The target was a DUF3211 domain-containing protein from Sulfolobaceae.

Target sequence: MNKSITINTSHDRQSLLIILSDPKFVLPKLFPPIKEVEVENDSFNAHGRFMAMSFNMHGNVLRGADLVYAFYLSAGGGMGQGKLTMRIKEREINLEFEYDGWMERMSGIFFMDRWFSGFARRLDEDVRMERIKRKI

Starting minibinder: EEEDEDVEVDDDDIAYAIEFAGQYTSYFRRRAGDAGARAFLRALLTGDDDPIASFSPEDRDFAASALRPLRRVLRLLRRRLRRQ

Modelled complex:
């Protein structure tokens, strides 16, 4: 499945690059079923739960011209893989998401739009609070 | 590989399941009217696939993808309620 959204933001590019490169900020806010995220350098390991089914997500954050979260997901009932690309511009962020595998059909049809819309709606406030916390 | 006896249902599980069941019910109502919606719900609540046997193969497959996890949440909820 593929999902793409454009988010208007009042935050500066530098602050967005710092905060949106952090899986501990991005993953639980974009995907509420993700409950815990551990980070080591550019790698991350996340654990989540969806309808009483546990899953783990392993991946890397790639910091090039764009921010890219490349990951795979394992659960008792299957596996998945995906990529989240964030293109940060002066007044907007473009999110592109690709995912295939475990729970793709159900989450893509019924929940993905809501999760991405919710992330977009809260982004300016969530980034504002995070900047205060980090003093940036 | 989580076993049912090791898992406790929580409020987030229930909230997602309610919404999921509602979205699937609405989907089948749009495709086959109230009869489609009732067939899906009957299959969910009874644990028996007979009510959806007349669905097209594509619709049966789509229904089955939801029935398995929803029936699991329902079993876990019933267990939790018996323990209270």
């Amino acid at each position: 499945m593929n999902k793409s959204i454009t988010i208007n933001t009042s935050h500066d590019r530098q602050s967005l690059l710092i905060i949106l490169s952090d899986p501990k900020f991005v993953l639980p806010k974009l995907f509420p079923p993700i409950k815990e995220v551990e980070v080591e350098n550019d790698s991350f390991n996340a654990h989540g739960r969806f309808m009483a089914m546990s899953f783990n997500m392993h991946g890397n954050v790639l910091r090039g011209a764009d921010l890219v979260y490349a990951f795979y997901l394992s659960a008792g009932g299957g596996m998945g893989q995906g990529k989240l690309t964030m293109r940060i511009k002066e007044r907007e962020i473009n999110l592109e998401f690709e995912y295939d595998g475990w729970m793709e059909r159900m989450s893509g049809i019924f929940f993905m739009d809501r999760w991405f819309s919710g992330f977009a709606r809260r982004l300016d406030e969530d980034v504002r609070m995070e900047r205060i916390k980090r003093k940036i | 590989e989580e076993e049912d006896e090791d898992v406790e249902v929580d409020d987030d599980d229930i909230a997602y399941a309610i919404e999921f069941a509602g979205q699937y019910t609405s989907y089948f109502r749009r495709r086959a009217g109230d009869a489609g919606a009732r067939a899906f719900l009957r299959a969910l609540l009874t644990g028996d696939d007979d009510p959806i046997a007349s669905f097209s193969p594509e619709d049966r497959d789509f229904a089955a993808s939801a029935l398995r996890p929803l029936r699991r949440v329902l079993r876990l909820l019933r267990r939790r309620l018996r323990r209270q």

All structures and binding outcomes here were computed, and none was measured experimentally.

The first step, L76→K, changed a binder leucine in helix 4 that only grazed target A52. Predicted affinity was lower. The lysine rested against A52, but binder F20 lost contact with target F110, so the cost may have arisen elsewhere in the interface.

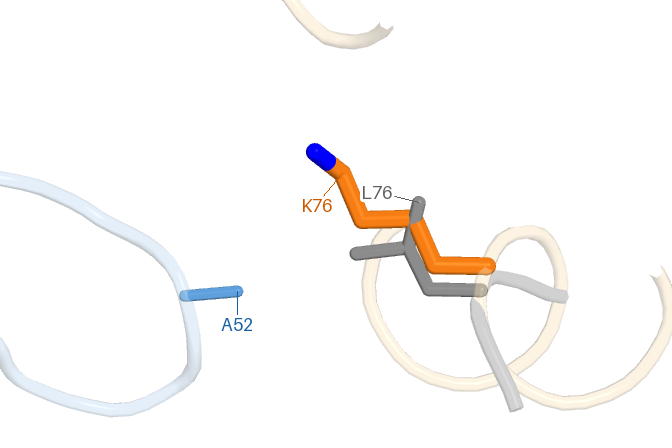
L76→K beside target A52, with the old side chain gray, the new one orange and target residues blue. Only one of the repeated predictions is pictured each time, with dashes for its possible hydrogen bonds; the text follows the consensus of the predictions, so the two can differ.

E2→Q and R72→F replaced a loop residue hydrogen-bonded to target S54 and a helix 4 residue hydrogen-bonded to the backbone of target A52. The pair scored level with the starting design, which remained the current lead. Both bonds disappeared, but F72 lay against target A52 and M53, and this nonpolar contact may have compensated.

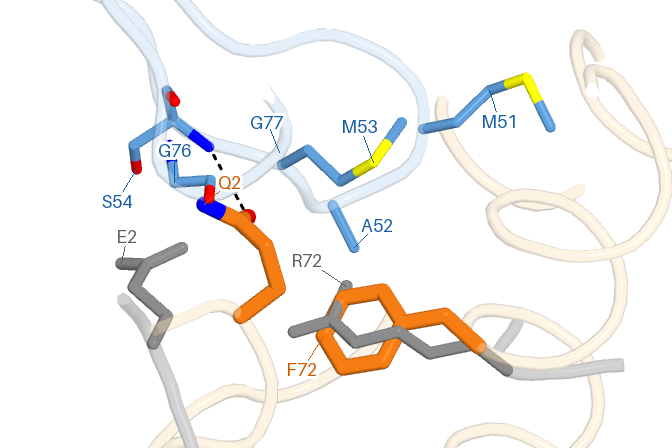
R72→F and E2→Q near target A52, M53 and S54.

Next came V7→E, F20→E and Q23→F. Loop residue V7 had brushed target R49 and A52; in helix 1, F20 had sat against target M51, M106, F110 and F111, and Q23 against F110. The modelled interface deteriorated. E7 made no lasting contact, F23 still met F110, and E20 kept only M51 and F111. A carboxylate probably suited this hydrophobic patch poorly, though its effect was not isolated.

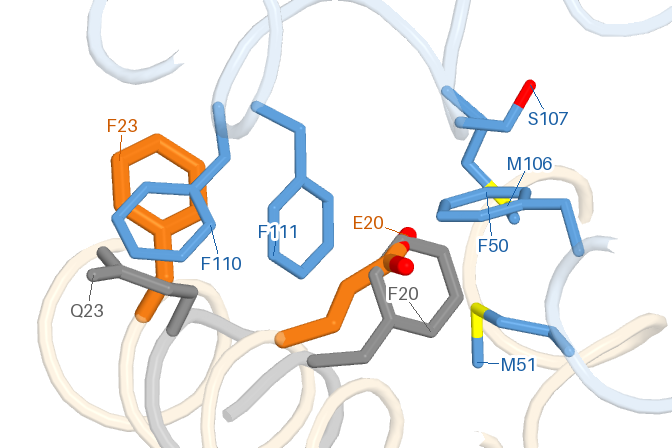
F20→E and Q23→F among target M51, M106, F110 and F111.

V7→A shortened the same valine beside target R49 and A52. The calculation disfavored it. Alanine had no stable contact with the target, but so faint a loss hardly explained the result.

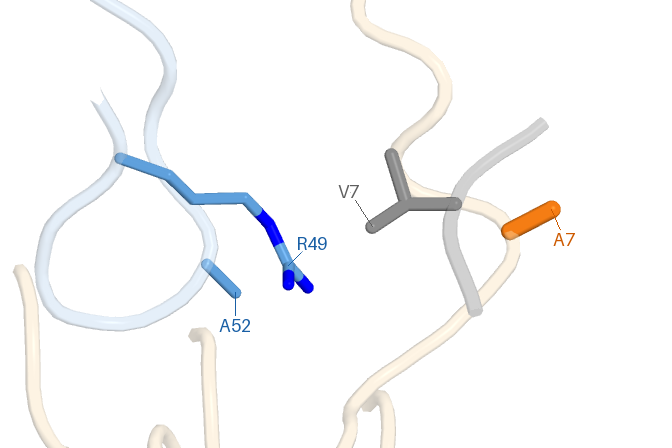
V7→A near target R49 and A52.

V7→R exchanged that lightly contacting valine for a long, basic side chain. It was predicted to diminish binding. R7 pressed against target R49, suggesting charge repulsion. Binder E8 lost its backbone hydrogen bond to R49, and binder F20 traded target F110 for F50.

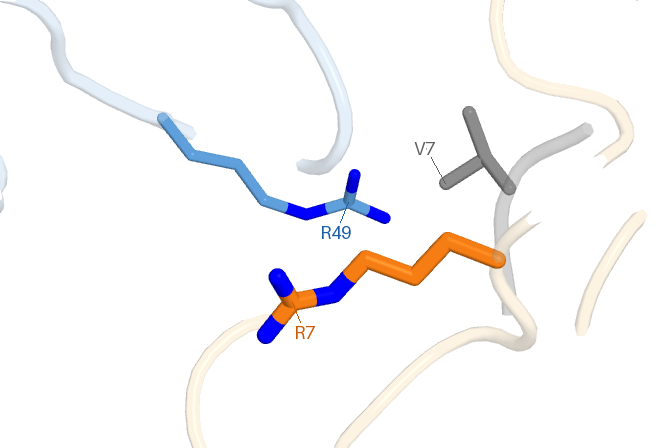
V7→R beside target R49, with the old binder laid onto the new pose.

D13→N was paired with R72→P. In helix 1, D13 had formed a salt bridge with target R49, touched target M51 and A52, and, like binder R72, hydrogen-bonded to the A52 backbone. The variant scored far below the current lead and could not be placed reliably on the target. Losing the charge, putting proline into a helix, or both could have been responsible.

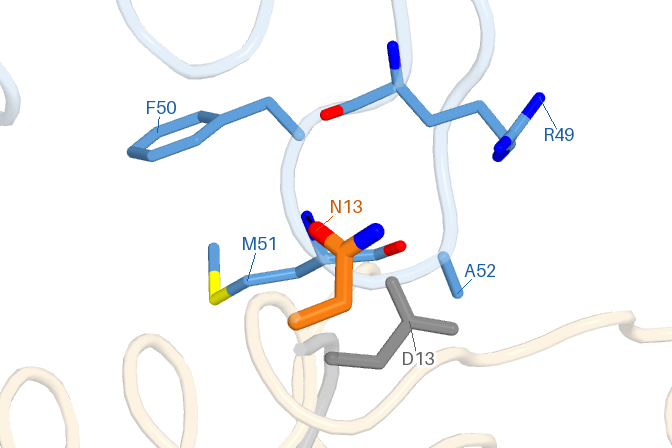
D13→N with target R49, F50, M51 and A52.

D13→F, E19→Y and F62→D altered that same aspartate, a helix 1 glutamate that touched target F111 and paired with R114, and a helix 4 ring lying on target R105, I109 and F110. Predicted affinity was much lower. No dependable binding pose emerged, plausibly because two salt bridges and a hydrophobic contact were removed together.

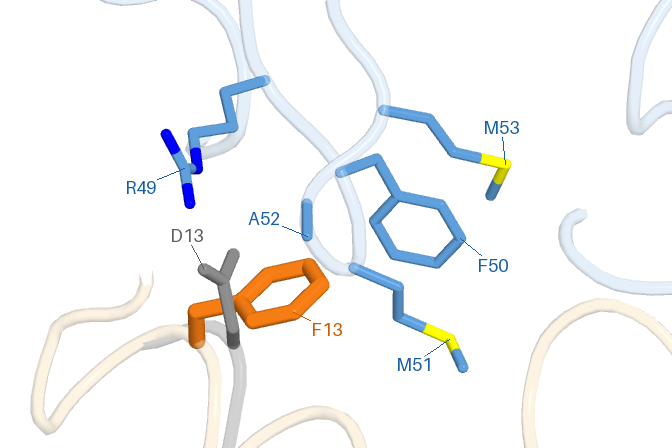
D13→F near target R49, M51 and A52, with the variant laid onto the earlier design's pose.

Y16→D replaced a helix 1 tyrosine that lay against target F50, F111 and W115. The modelled interface improved, and this became the current lead. D16 kept only F50, while binder A17 and P69 gained contact with target M51. The smaller side chain may have let both helices settle around M51, outweighing the loss of binder D12's salt bridge to target K35 and binder F20's contact with target F110.

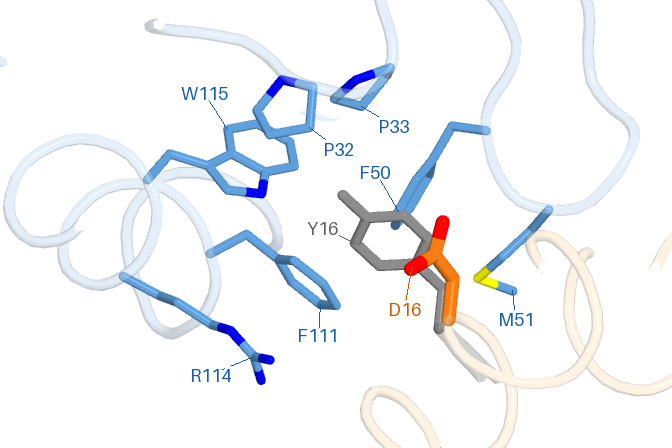
Y16→D among target F50, M51, F111, R114 and W115.

E58→V and R72→K followed in helix 4, where E58 had skimmed target R105 and R72 had touched and hydrogen-bonded to target A52. The pair scored below the current lead. K72 preserved the bond but not the packing, V58 made no persistent contact, and binder A17 and Y24 came away from target M51 and M106, respectively. Looser packing was a possible cause.

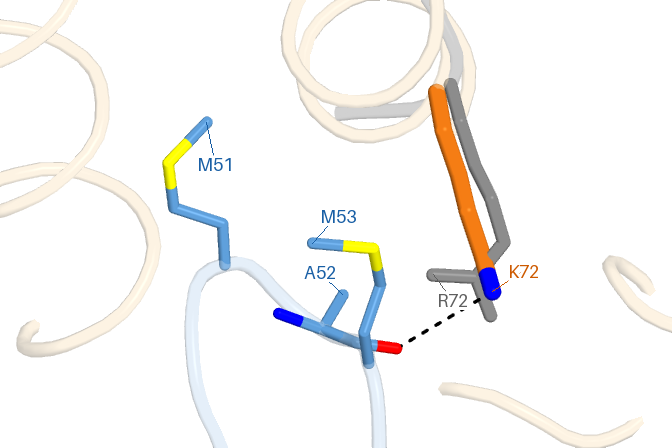
R72→K beside target M51, A52 and M53.

F62→Q put an amide in place of the ring on target R105, I109 and F110. Predicted affinity was essentially unchanged, and the mutation was not kept. Q62 hydrogen-bonded to the R105 backbone, which perhaps offset the lost packing.

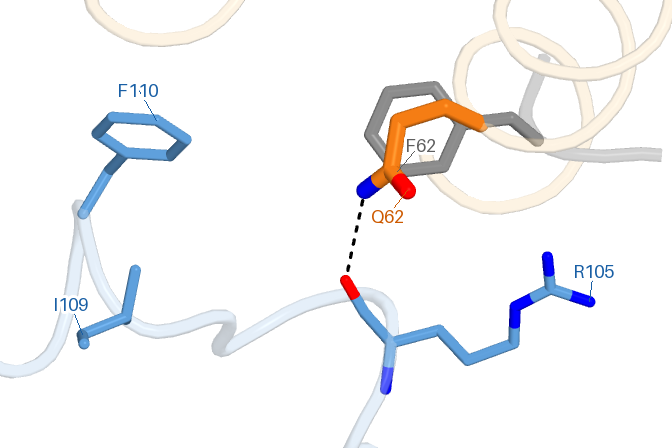
F62→Q with target R105, I109 and F110.

The next step combined E8→D, A17→M and F20→L. E8 had made a backbone hydrogen bond to target R49, A17 had met target M51, and F20 had contacted target F50, M51, M106 and F111. The calculation disfavored the set. D8 retained its bond, but M17 scarcely reached M51, and L20 gave up F50 and M51 while gaining target F110. Binder D13 also left M51, so poorer coverage of that methionine may have outweighed new salt bridges to target K35 and R114.

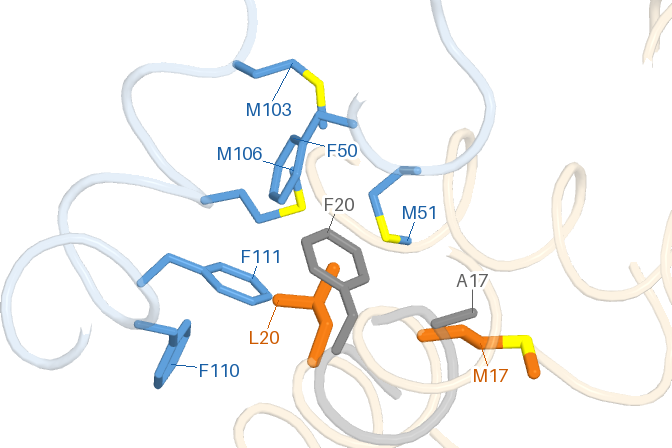
F20→L and A17→M among target F50, M51, M106, F110 and F111.

E1→L and V9→R changed the binder's N-terminal loop, where E1 had rested on target G76 and V9 had lightly touched target R49. The pair was predicted to diminish binding sharply. The pose became too uncertain to read, although repulsion between the new arginine and R49 was one possible explanation.

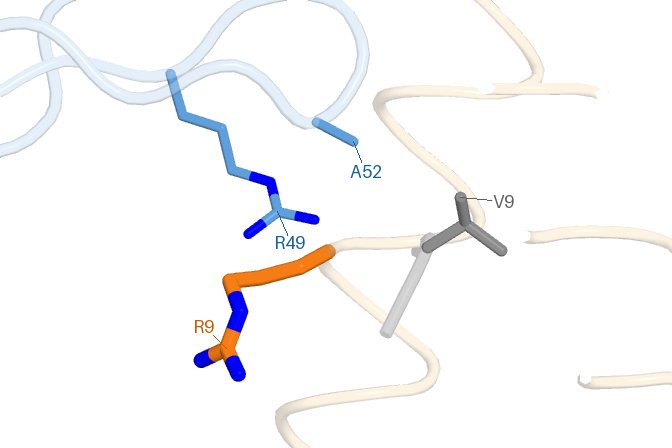
V9→R near target R49 and A52, with the variant laid onto the earlier design's pose.

Y27→R, F62→L and R72→V came together. Y27, in helix 1, had grazed target F110, F62 had covered target R105, I109 and F110, and R72 had bonded to target A52. Predicted affinity was lower. Neither L62 nor V72 held a steady contact, and R27 only brushed I109 and F110, suggesting that helix 4 had lost support.

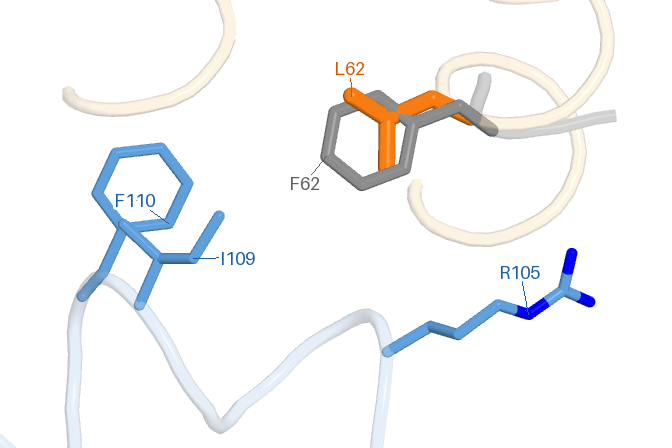
F62→L near target R105, I109 and F110.

Q23→S was then combined with F62→L. Both old residues had touched target F110, and F62 also R105 and I109. This variant scored above the current lead and replaced it, carrying Y16→D along. S23 still met F110, while L62 packed only against I109. The contacts did not explain the gain, and neither mutation could be credited alone.

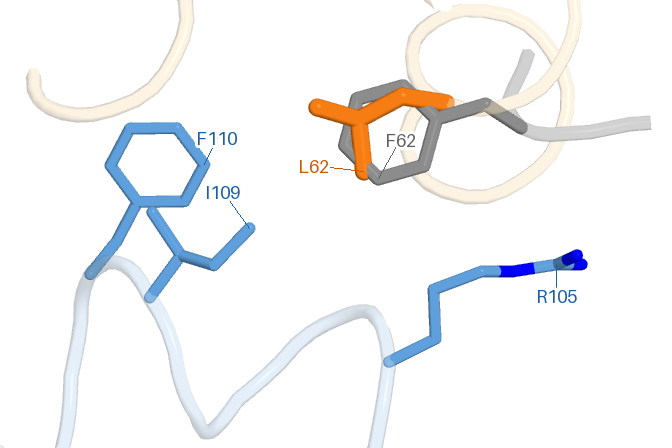
F62→L alongside target R105, I109 and F110.

Y24→L, S26→R and P69→M spanned helices 1 and 4. Y24 had touched target M106 and F110 and hydrogen-bonded to the M106 backbone, S26 had lacked a stable contact, and P69 had met target M51, M53 and M106. The combination was predicted to boost binding, and all three mutations joined the current lead. L24 kept F110, R26 stayed off the target, and M69 reached target M103 alongside M51 and M53. Binder F20 regained F110 and binder L62 gained M106, so a better hydrophobic fit seemed likely.

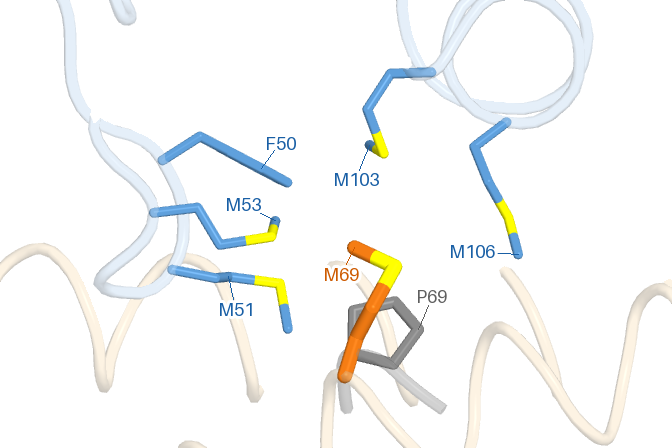
P69→M among target M51, M53, M103 and M106.

E19→W, S65→W and V73→W replaced the salt-bridge partner of target R114 and two helix 4 residues, one skimming target M106 and the other lying on target M51. The modelled interface deteriorated severely. Every tryptophan found hydrophobic contacts, but the salt bridge vanished, and binder A66 and M69 lost M106 and M51, respectively. The bulky rings may have crowded out existing packing.

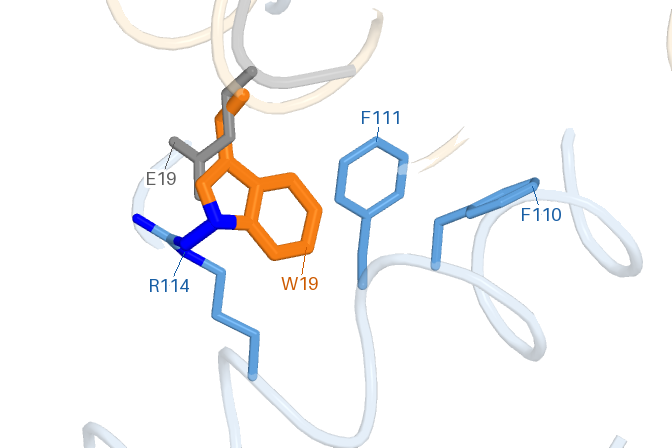
E19→W beside target F110, F111 and R114.

L62→Q changed a leucine that by then contacted target R105, M106, I109 and F110. It scored below the current lead. Q62 made only glancing contacts, and binder E58 lost its backbone hydrogen bond to R105. The glutamine formed no bond of its own to R105 this time, which may explain why it had been tolerated earlier but not here.

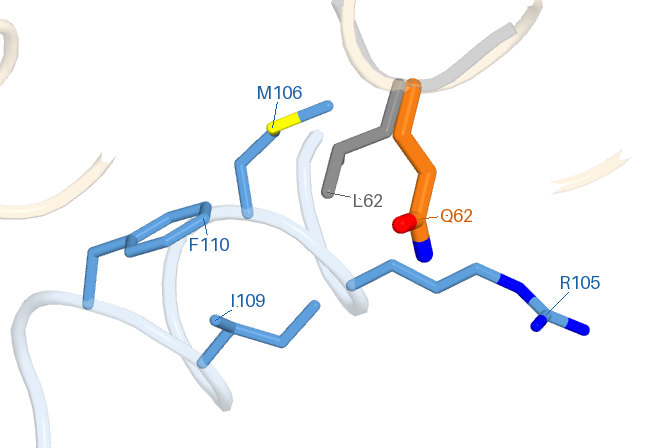
L62→Q with target R105, M106, I109 and F110.

D10→N and D59→E altered a loop aspartate salt-bridged to target R49 and a helix 4 aspartate at the edge of target R105. The calculation showed no real preference, so the current lead stayed. N10 lost the bridge and E59 remained peripheral, while binder D12 regained its bridge to target K35, possibly balancing the loss.

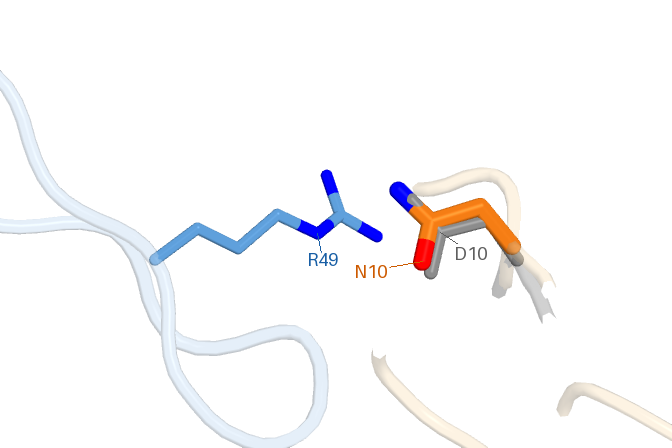
D10→N beside target R49.

The best design overall carried Y16→D, Q23→S, Y24→L, S26→R, F62→L and P69→M. It scored far above the start, with a confidently modelled interface.

Final sequence: EEEDEDVEVDDDDIADAIEFAGSLTRYFRRRAGDAGARAFLRALLTGDDDPIASFSPEDRDLAASALRMLRRVLRLLRRRLRRQ

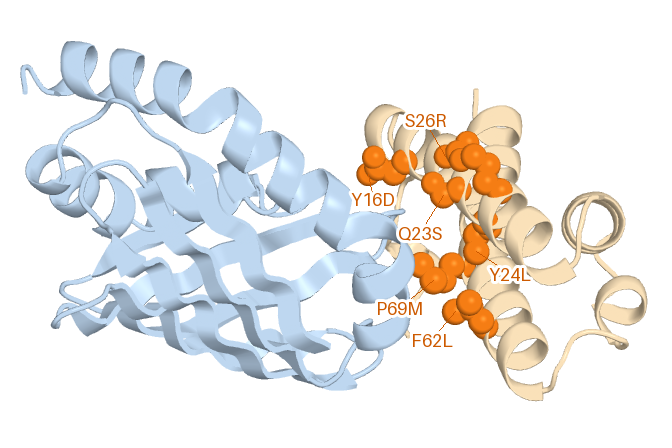
The final complex, with the target pale blue, the binder pale orange and side chains that differ from the start as orange spheres.

Taken together, the predictions favored a binder that covered target M51, M106, I109, F110 and F111 with closely fitting nonpolar side chains. Helix 1 supplied a small A17, aromatic F20 and Y27, and aliphatic L24, while helix 4 supplied L62, A66, M69, L70 and V73. Single mutations supported aspartate over tyrosine at binder position 16 and, in the final setting, leucine over glutamine at 62.

Around that core, the favored design set acidic residues against target arginines: D13 and the apparently more dispensable D10 at R49, E19 at R114, and E58 and D61 at R105. Binder D13 and R72 also hydrogen-bonded to the backbone of the target loop at A52. The calculation disfavored replacing binder V7, putting lysine at 76, or adding positive charge near target R49. On the evidence of combined mutations only, it also argued against replacing binder D13 or F20, placing proline at 72, or loading the interface with tryptophans.